User: The target is a short-chain dehydrogenase from an unclassified Mesorhizobium, possibly just one domain of it: MTDPEKKSVVVTGAAGGMGQAICKKFVANGYFFIAGDANAARLIDSIGELNRSGQNAVAKPGDLRSKAYCEDLIDEAIGLTRAAGRPG

The starting design is a 90-residue minibinder: FGVALVFDREENEVSVLLFDDNAELVAEETFDRERYRGVSIRMIEIDGVEVIRVRLRNPDGNPERDKSVYIVPGPDGSPAMEFDRPDDND

Co-folded model of the target and the binder:
Amino acid sequence: MTDPEKKSVVVTGAAGGMGQAICKKFVANGYFFIAGDANAARLIDSIGELNRSGQNAVAKPGDLRSKAYCEDLIDEAIGLTRAAGRPG
Amino acid sequence: FGVALVFDREENEVSVLLFDDNAELVAEETFDRERYRGVSIRMIEIDGVEVIRVRLRNPDGNPERDKSVYIVPGPDGSPAMEFDRPDDND
């Protein structure tokens, strides 16, 4: 068995029509998937459908203009906590 | 257009993938994360145009060793990757 968590992918604009198509391509290949979009409701709906098919996808809503959001997005993709140590 | 970043923990690499409006892969660049330990993605504005910038940072903190990949809209709607602006030397 391969370990799908050895590869991660971040897709920006994932709630849009093109973004959803890109997400489906990566989900089919077994990647751990982090989906970003500024529209949280649309993103959560879209990613929820992918997760119901048994895929490893996480919705992370936010705005690519925000430095803090972008840092969190990348940290989740590479499995790191933030350097500032913000436990939940 | 669409942008994806793929992180491969076994090979310690990051790849920048560029997709056209049909979600077809049109460009891919791969970088060694031993050399480029910091990775960021942001939407920024250049000359009134919003573009996606992916920056690969050298951990020594020397900004002259960083690499930047810019994803810009083309004149016919096809996206393109530009490295370190038009006078990149490699």
């Amino acid at each position: 068995m391969t370990d799908p968590e050895k590869k991660s992918v971040v897709v920006t604009g994932a709630a849009g029509g093109m973004g959803q198509a890109i997400c489906k391509k990566f989900v089919a290949n077994g990647y751990f998937f982090i989906a970003g979009d500024a529209n949280a409701a649309r993103l959560i709906d879209s990613i929820g459908e992918l997760n119901r098919s048994g895929q490893n996808a996480v919705a992370k809503p936010g705005d690519l203009r925000s430095k803090a959001y972008c840092e969190d997005l990348i940290d989740e993709a590479i499995g790191l906590t933030r350097a500032a140590g913000r436990p939940g | 257009f669409g942008v994806a970043l793929v992180f491969d923990r076994e090979e310690n690499e990051v790849s920048v993938l560029l997709f056209d409006d049909n979600a077809e892969l049109v460009a891919e660049e791969t970088f060694d994360r031993e050399r480029y330990r910091g990775v960021s993605i942001r939407m920024i504005e250049i000359d009134g145009v919003e573009v996606i910038r992916v920056r690969l940072r050298n951990p020594d903190g020397n900004p002259e060793r960083d690499k930047s990949v810019y994803i810009v809209p083309g004149p016919d709607g096809s996206p393109a990757m530009e490295f370190d602006r038009p006078d990149d030397n490699d």

Where do they meet?

Advisor: The binder's first strand pairs with the target's strand around Ser8, Val10 and Thr12. Other binder residues meet the target's helices near Ile22, Phe26, Ile74 and Ile78, and its loop at Leu64 and Arg65. All structures and binding verdicts here are computed, not measured. Each candidate is compared with the incumbent, the best design so far.

User: Binder Leu5 makes a backbone hydrogen bond with target Val10, and binder Arg9 makes one with target Lys6 while packing against it. Tell me plainly whether L5Q/R9K helps or harms predicted binding.

Advisor: It harms, so the starting design stays. Both backbone bonds survive, and the new Lys9 also touches target Thr81. Polar glutamine may suit the spot beside Val10 less than leucine does, but the two changes aren't separated.

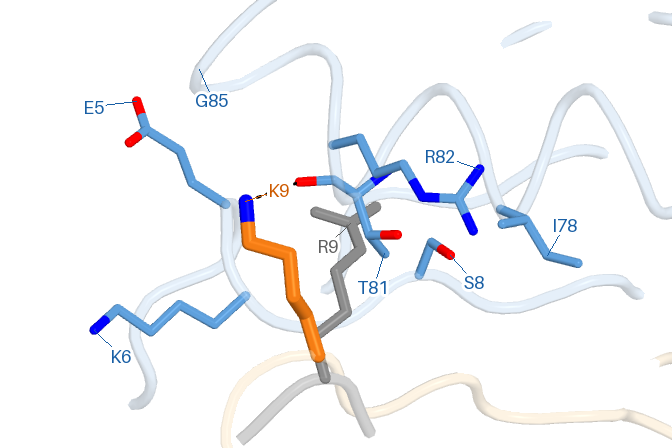
R9K near target Lys6, Ile78 and Thr81, with the old side chain gray, the new one orange and target residues blue. In every panel, a dashed line is a polar contact in that particular model; some don't hold up in repeat predictions, and the text doesn't count them.

User: Binder Phe1 grazes target Met18, and binder Val6 packs against target Val9, Phe26 and Tyr31. Binder Met43 lies against target Leu64 and Arg65, with a backbone bond to Leu64. True or false: F1M/V6A/M43R boosts predicted affinity.

Advisor: True, and it becomes the incumbent. Met1 and Arg43 keep their predecessors' contacts, while Ala6 touches only Val9. Binder Ala4 switches from target Phe26 to Val11, and binder Asp8 loses its salt bridge to target Lys7. A smaller residue 6 might let the strand settle, though no single change can take the credit.

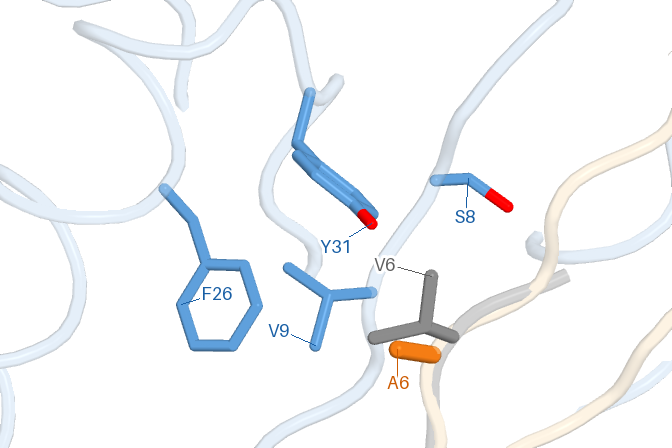
V6A beside target Val9, Phe26 and Tyr31.

User: Binder Leu5 pairs with target Val10, and binder Asp20 skims target Met18. True or false: L5R/D20E alters predicted binding very little.

Advisor: False; it deteriorates sharply, and the candidate is dropped. No reliable bound arrangement emerges. I suspect the long, charged arginine is a poor neighbor for hydrophobic Val10.

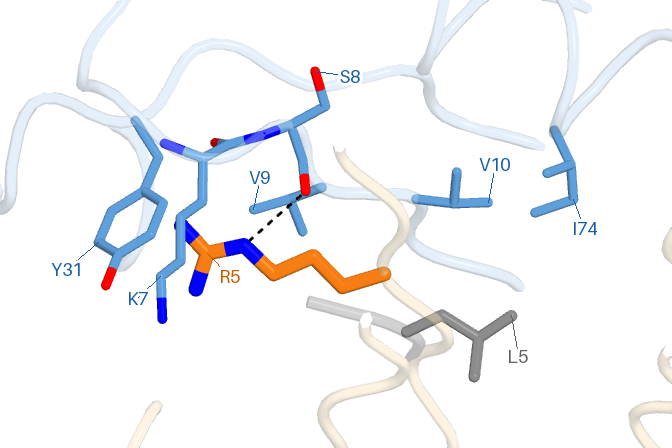
L5R with target Ser8, Val10 and Ile74.

User: Binder Asn58 and Gly74 have no lasting contact with the target. Is my colleague right that N58D/G74R is predicted to bind more poorly?

Advisor: No, it is predicted to bind more strongly and takes over as incumbent. Neither new residue makes steady contact, and binder Leu17 loses its packing against target Phe26. The contacts don't explain the gain.

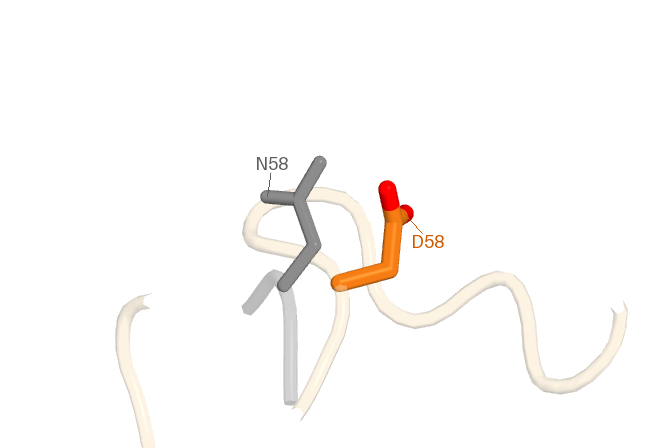
N58D, with no target residue close enough to draw.

User: Binder Met1 brushes target Thr12 and Met18, and binder Asp21 also brushes Met18. Good or bad for predicted binding: M1F/D21E?

Advisor: Bad, so neither is kept. Both new residues only graze Met18, and binder Leu17 regains target Phe26. Flexible methionine may fit this edge better than a rigid ring, but such faint contacts say little.

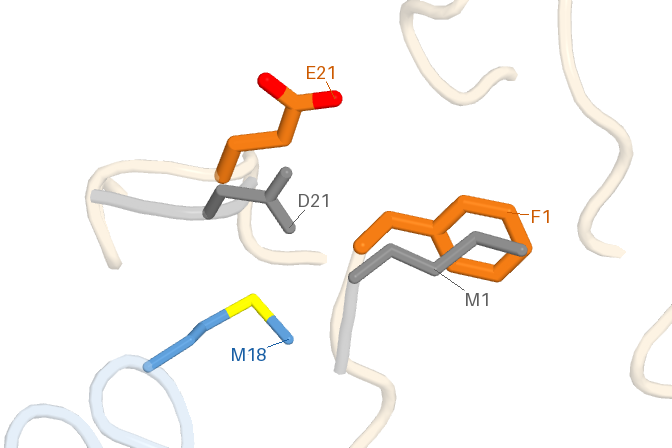
M1F and D21E near target Met18.

User: Binder Leu5 pairs with target Val10. Binder Phe7 pairs with target Ser8 and packs against Ile74, Ala77 and Ile78. Does L5I/F7K help or harm in the prediction?

Advisor: Neither, really, and the incumbent stays. Both backbone bonds hold, and Ile5 packs against Val10. Lys7 on the binder gives up Ile74 and Ala77 but lies along Ile78 and hydrogen-bonds to its backbone, while binder Val39 picks up Ile74. These gains plausibly offset the missing ring.

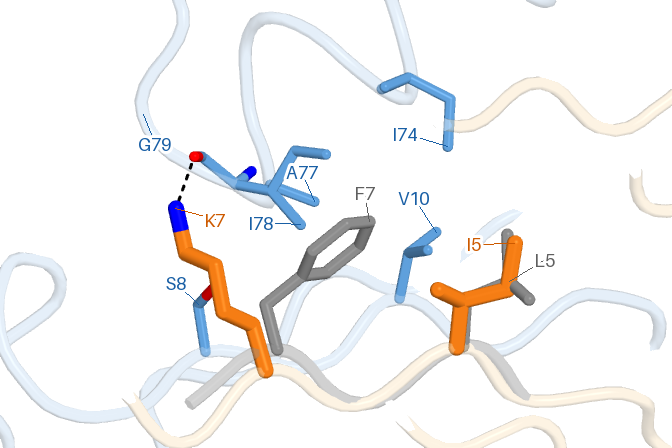
F7K and L5I with target Val10, Ile74, Ala77 and Ile78.

User: Binder Asp20 and Asp21 hardly reach target Met18. True or false: D20E/D21R raises predicted affinity.

Advisor: False; it stays level, and neither is adopted. Both still only skim Met18, which probably explains why even a charge reversal is tolerated. This also points to L5R as the trouble in L5R/D20E.

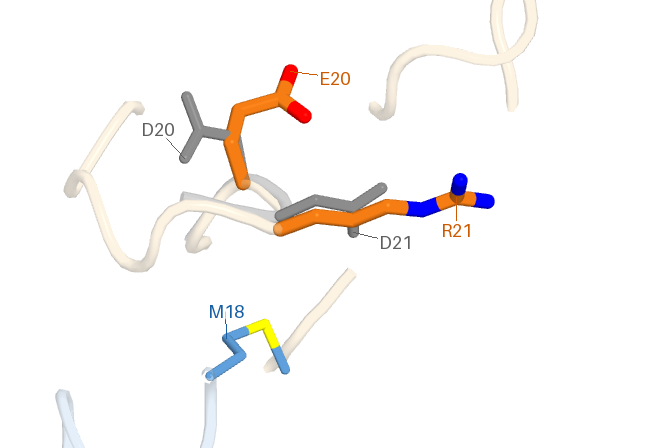
D20E and D21R near target Met18.

User: Binder Val3 hydrogen-bonds through its backbone to target Thr12, and binder Asp21 grazes target Met18. Binder Arg43 has a backbone bond to target Leu64 and packs against it and Arg65, despite the like charge. True or false: V3F/D21E/R43V makes little difference to predicted binding.

Advisor: False; it weakens, and the incumbent stands. Phe3 keeps the strand pairing but loses a further hydrogen bond to Thr12. Val43 still packs but loses the bond to Leu64, and binder Arg42 loses its bond to target Arg65's backbone. Those losses may outweigh any relief from charge repulsion.

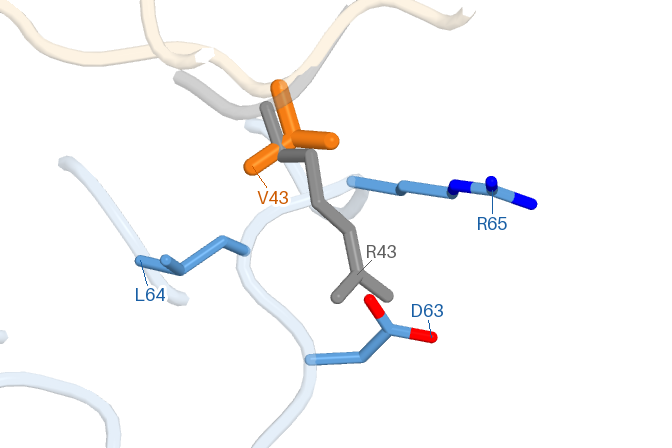
R43V beside target Leu64 and Arg65.

User: Binder Val3 and Arg9 hold opposite ends of the pairing, at target Thr12 and Lys6. My colleague expects V3F/R9P to bind more poorly. Is that so?

Advisor: Yes, the prediction agrees, so it is set aside. Phe3 rests on Thr12 without hydrogen bonds. Pro9 touches target Glu5, Lys6 and Lys7, but proline has no backbone NH to donate, and the Lys6 bond disappears. So does binder Glu10's salt bridge to Lys6. The pairing seems to fray at both ends.

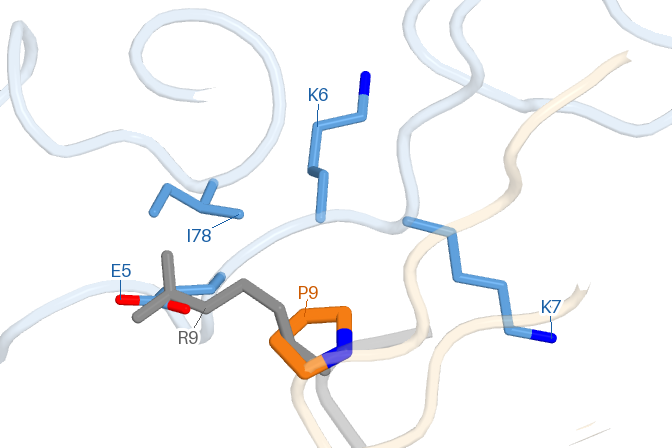
R9P with target Glu5, Lys6 and Lys7.

User: Binder Ala4 packs against target Val11, binder Arg9 pairs with target Lys6, and binder Arg43 holds target Leu64 and Arg65. Is A4Q/R9V/R43D good or bad for modelled binding?

Advisor: Very bad, and it is rejected. The binder shifts so that its Leu5 pairs with target Thr12 and its Val9 with target Ser8, a slip of two residues. Gln4 now meets target Met18 and Ile22. Asp43 makes no steady contact, despite a charge complementary to Arg65. The slipped register probably matters, but which change causes it is unclear.

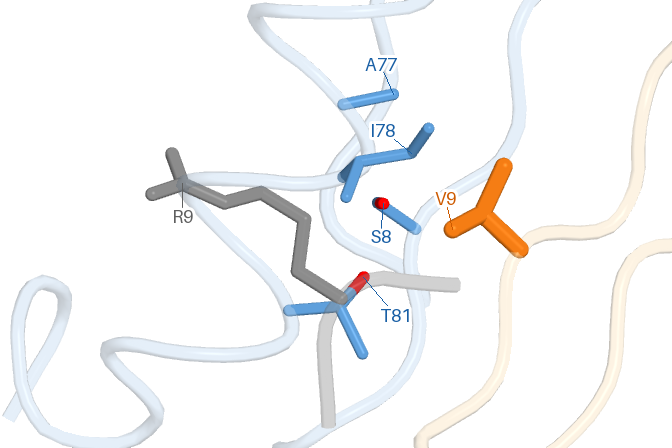
R9V with target Ser8, Ala77 and Ile78, the old binder laid onto the new pose.

User: Binder Met1 brushes target Thr12 and Met18, while binder Arg43 sits against target Leu64 and Arg65. Plainly, does M1Y/R43L help or harm?

Advisor: It harms predicted binding and isn't kept. Tyr1 just grazes Met18. Leu43 keeps the backbone bond and packing, but binder Arg42 loses its bond to Arg65. Again, neither a ring at position 1 nor removing the like charge at 43 comes with a gain, though their effects are entangled.

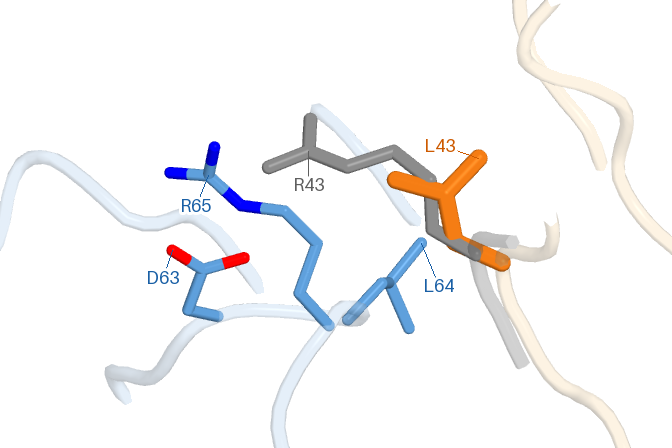
R43L beside target Leu64 and Arg65.

User: Binder Gly2 barely reaches target Thr12 and Met18. Binder Arg42 bonds to target Arg65's backbone and packs against Lys67 and Cys70. True or false: G2L/R42L improves predicted affinity.

Advisor: False; it stays level, so the incumbent remains. Leu2 packs against target Val11, Met18 and Ile22. Leu42 touches Arg65 and Lys67 without the hydrogen bond. The binder also loses Glu10's salt bridge to target Lys6 and Ala23's bond to target Lys25. New hydrophobic packing may balance lost polar contacts.

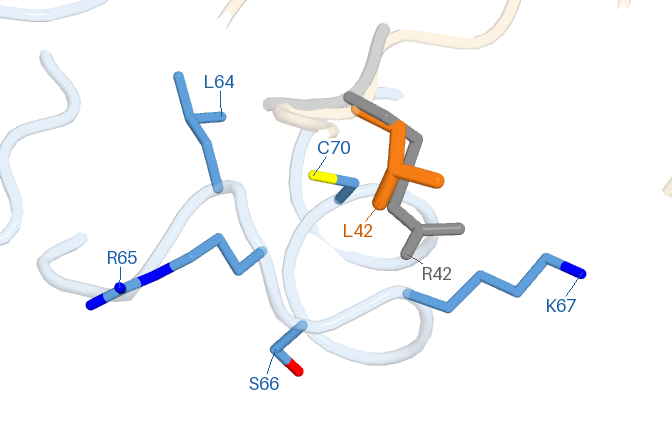
R42L with target Arg65, Lys67 and Cys70.

User: Binder Phe19 packs against target Ile22 and Phe26, and binder Ile41 against target Ile74. True or false: F19Y/I41V leaves predicted binding much the same.

Advisor: True, and the incumbent stays. Both keep their partners, although binder Ala4 loses target Val11. Tyrosine preserves the ring and valine the branched hydrophobic shape, which is probably enough here.

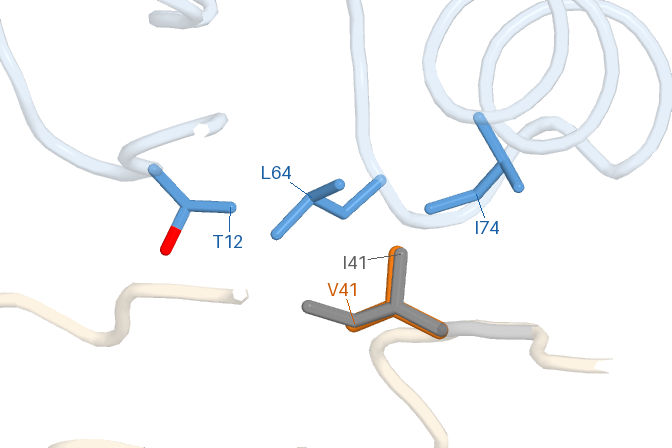
I41V with target Thr12, Leu64 and Ile74.

User: Binder Asp8 lies against target Lys7, and binder Phe19 against target Ile22 and Phe26. Is my colleague right to expect poorer binding from D8Y/F19I?

Advisor: Yes, predicted binding is far poorer, and it is discarded. Both new residues keep those partners, but binder Ala6 loses target Val9 and binder Glu10 loses target Lys6. A new salt bridge from binder Glu24 to target Lys25 doesn't rescue it. Bulky tyrosine may disturb the strand, or the ring at 19 may be missed.

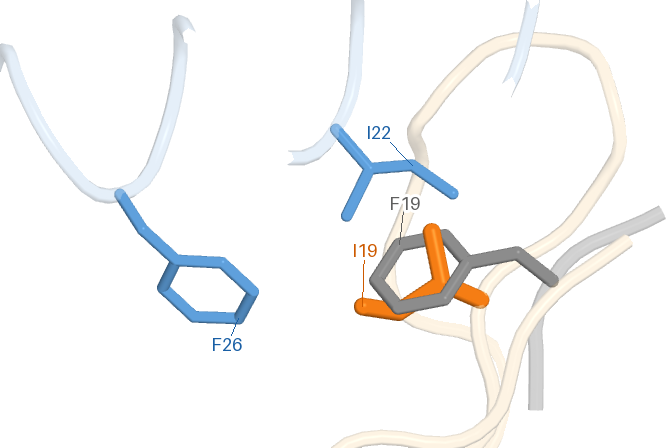
F19I against target Ile22 and Phe26.

User: Binder Leu5 pairs with target Val10, and binder Asp8 touches target Lys7. Good or bad in the prediction: L5I/D8Y?

Advisor: Very bad, so the incumbent holds. Those contacts persist and binder Arg9 gains target Thr81, but binder Ala6 again loses target Val9. Since L5I is tolerated alongside F7K and both D8Y candidates fall sharply, tyrosine is the likely cause. A small acidic residue probably suits Lys7 better.

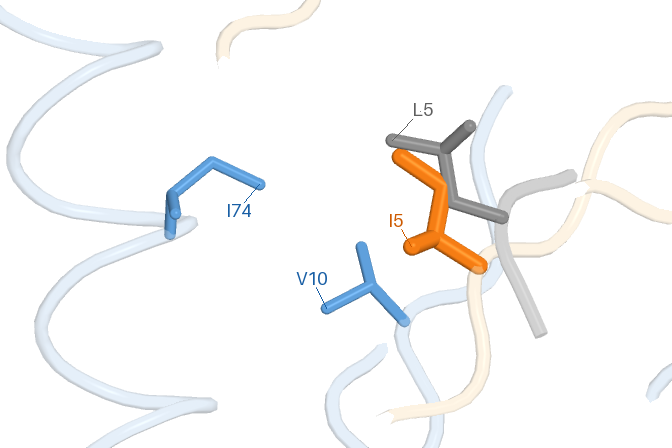
L5I near target Val10 and Ile74.

User: Binder Val3 bonds to target Thr12, and binder Asp20 skims target Met18. Binder Phe7 pairs with target Ser8 and packs against Ile74, Ala77 and Ile78. Does V3K/F7D/D20I help or harm?

Advisor: It greatly harms predicted binding and is dropped. No dependable pose is found. Aspartate at 7 lacks the long carbon chain that lets lysine lie along Ile78, which may matter, but the other changes could contribute.

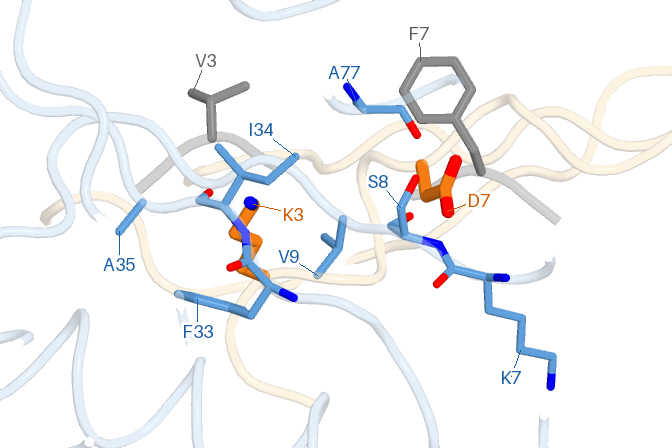
F7D and V3K with target Ser8, Val9 and Ala77, the variant laid onto the earlier design's pose.

User: Binder Gly2 barely reaches target Thr12 and Met18, and binder Ser68 has no steady target contact. True or false: G2A/S68A boosts predicted affinity.

Advisor: True, and it becomes the incumbent. Ala2 packs against Met18, while Ala68 makes no steady contact. Binder Arg9 gains target Ile78, and binder Leu17 regains target Phe26. Alanine may add packing and stiffen the strand, though S68A could contribute indirectly.

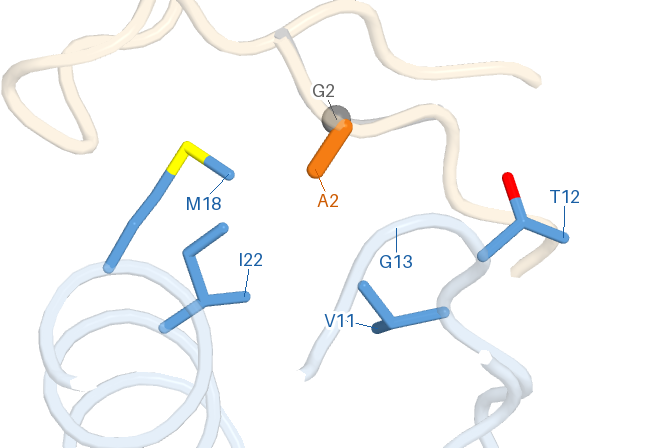
G2A with target Val11, Thr12, Met18 and Ile22.

User: Which design is best overall?

Advisor: That one, carrying F1M/G2A/V6A/M43R/N58D/S68A/G74R. It is predicted to bind far better than the start, with a confidently modelled interface: MAVALAFDREENEVSVLLFDDNAELVAEETFDRERYRGVSIRRIEIDGVEVIRVRLRDPDGNPERDKAVYIVPRPDGSPAMEFDRPDDND

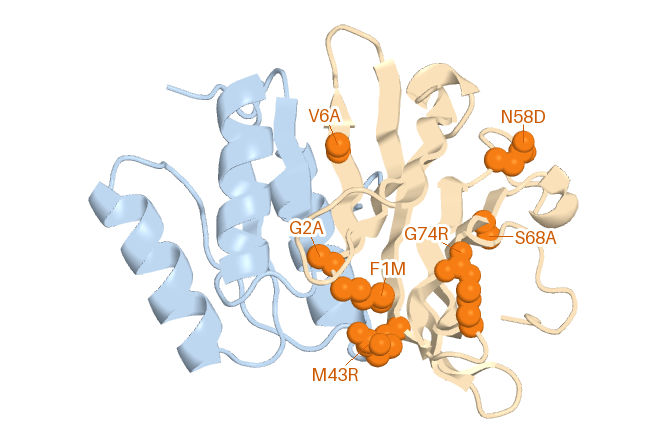
The final complex, with the target pale blue, the binder pale orange and side chains that differ from the start as orange spheres.

User: What does this target want from a binder?

Advisor: The predictions favor a strand held in register, with binder positions 3, 5, 7 and 9 pairing with target Thr12, Val10, Ser8 and Lys6. Along the binder's strand, they favor alanine at 2, 4 and 6, valine at 3, and leucine or isoleucine at 5. Phenylalanine or lysine at 7 can pack against target Ile78, and Asp8, Arg9 and Glu10 suit the end beside target Lys6 and Lys7.

Beyond the strand, they favor a ring at binder position 19 against target Ile22 and Phe26, a branched hydrophobic residue at 41 against target Ile74, and arginine at 43 along target Leu64 and Arg65, with binder Glu50 forming a salt bridge to Arg65.

Most of these preferences are inferred from combined changes. With that caution, the predictions argue against rings at binder positions 1 and 3, glutamine or arginine at 5, aspartate at 7 or 43, proline at 9, and especially tyrosine at 8.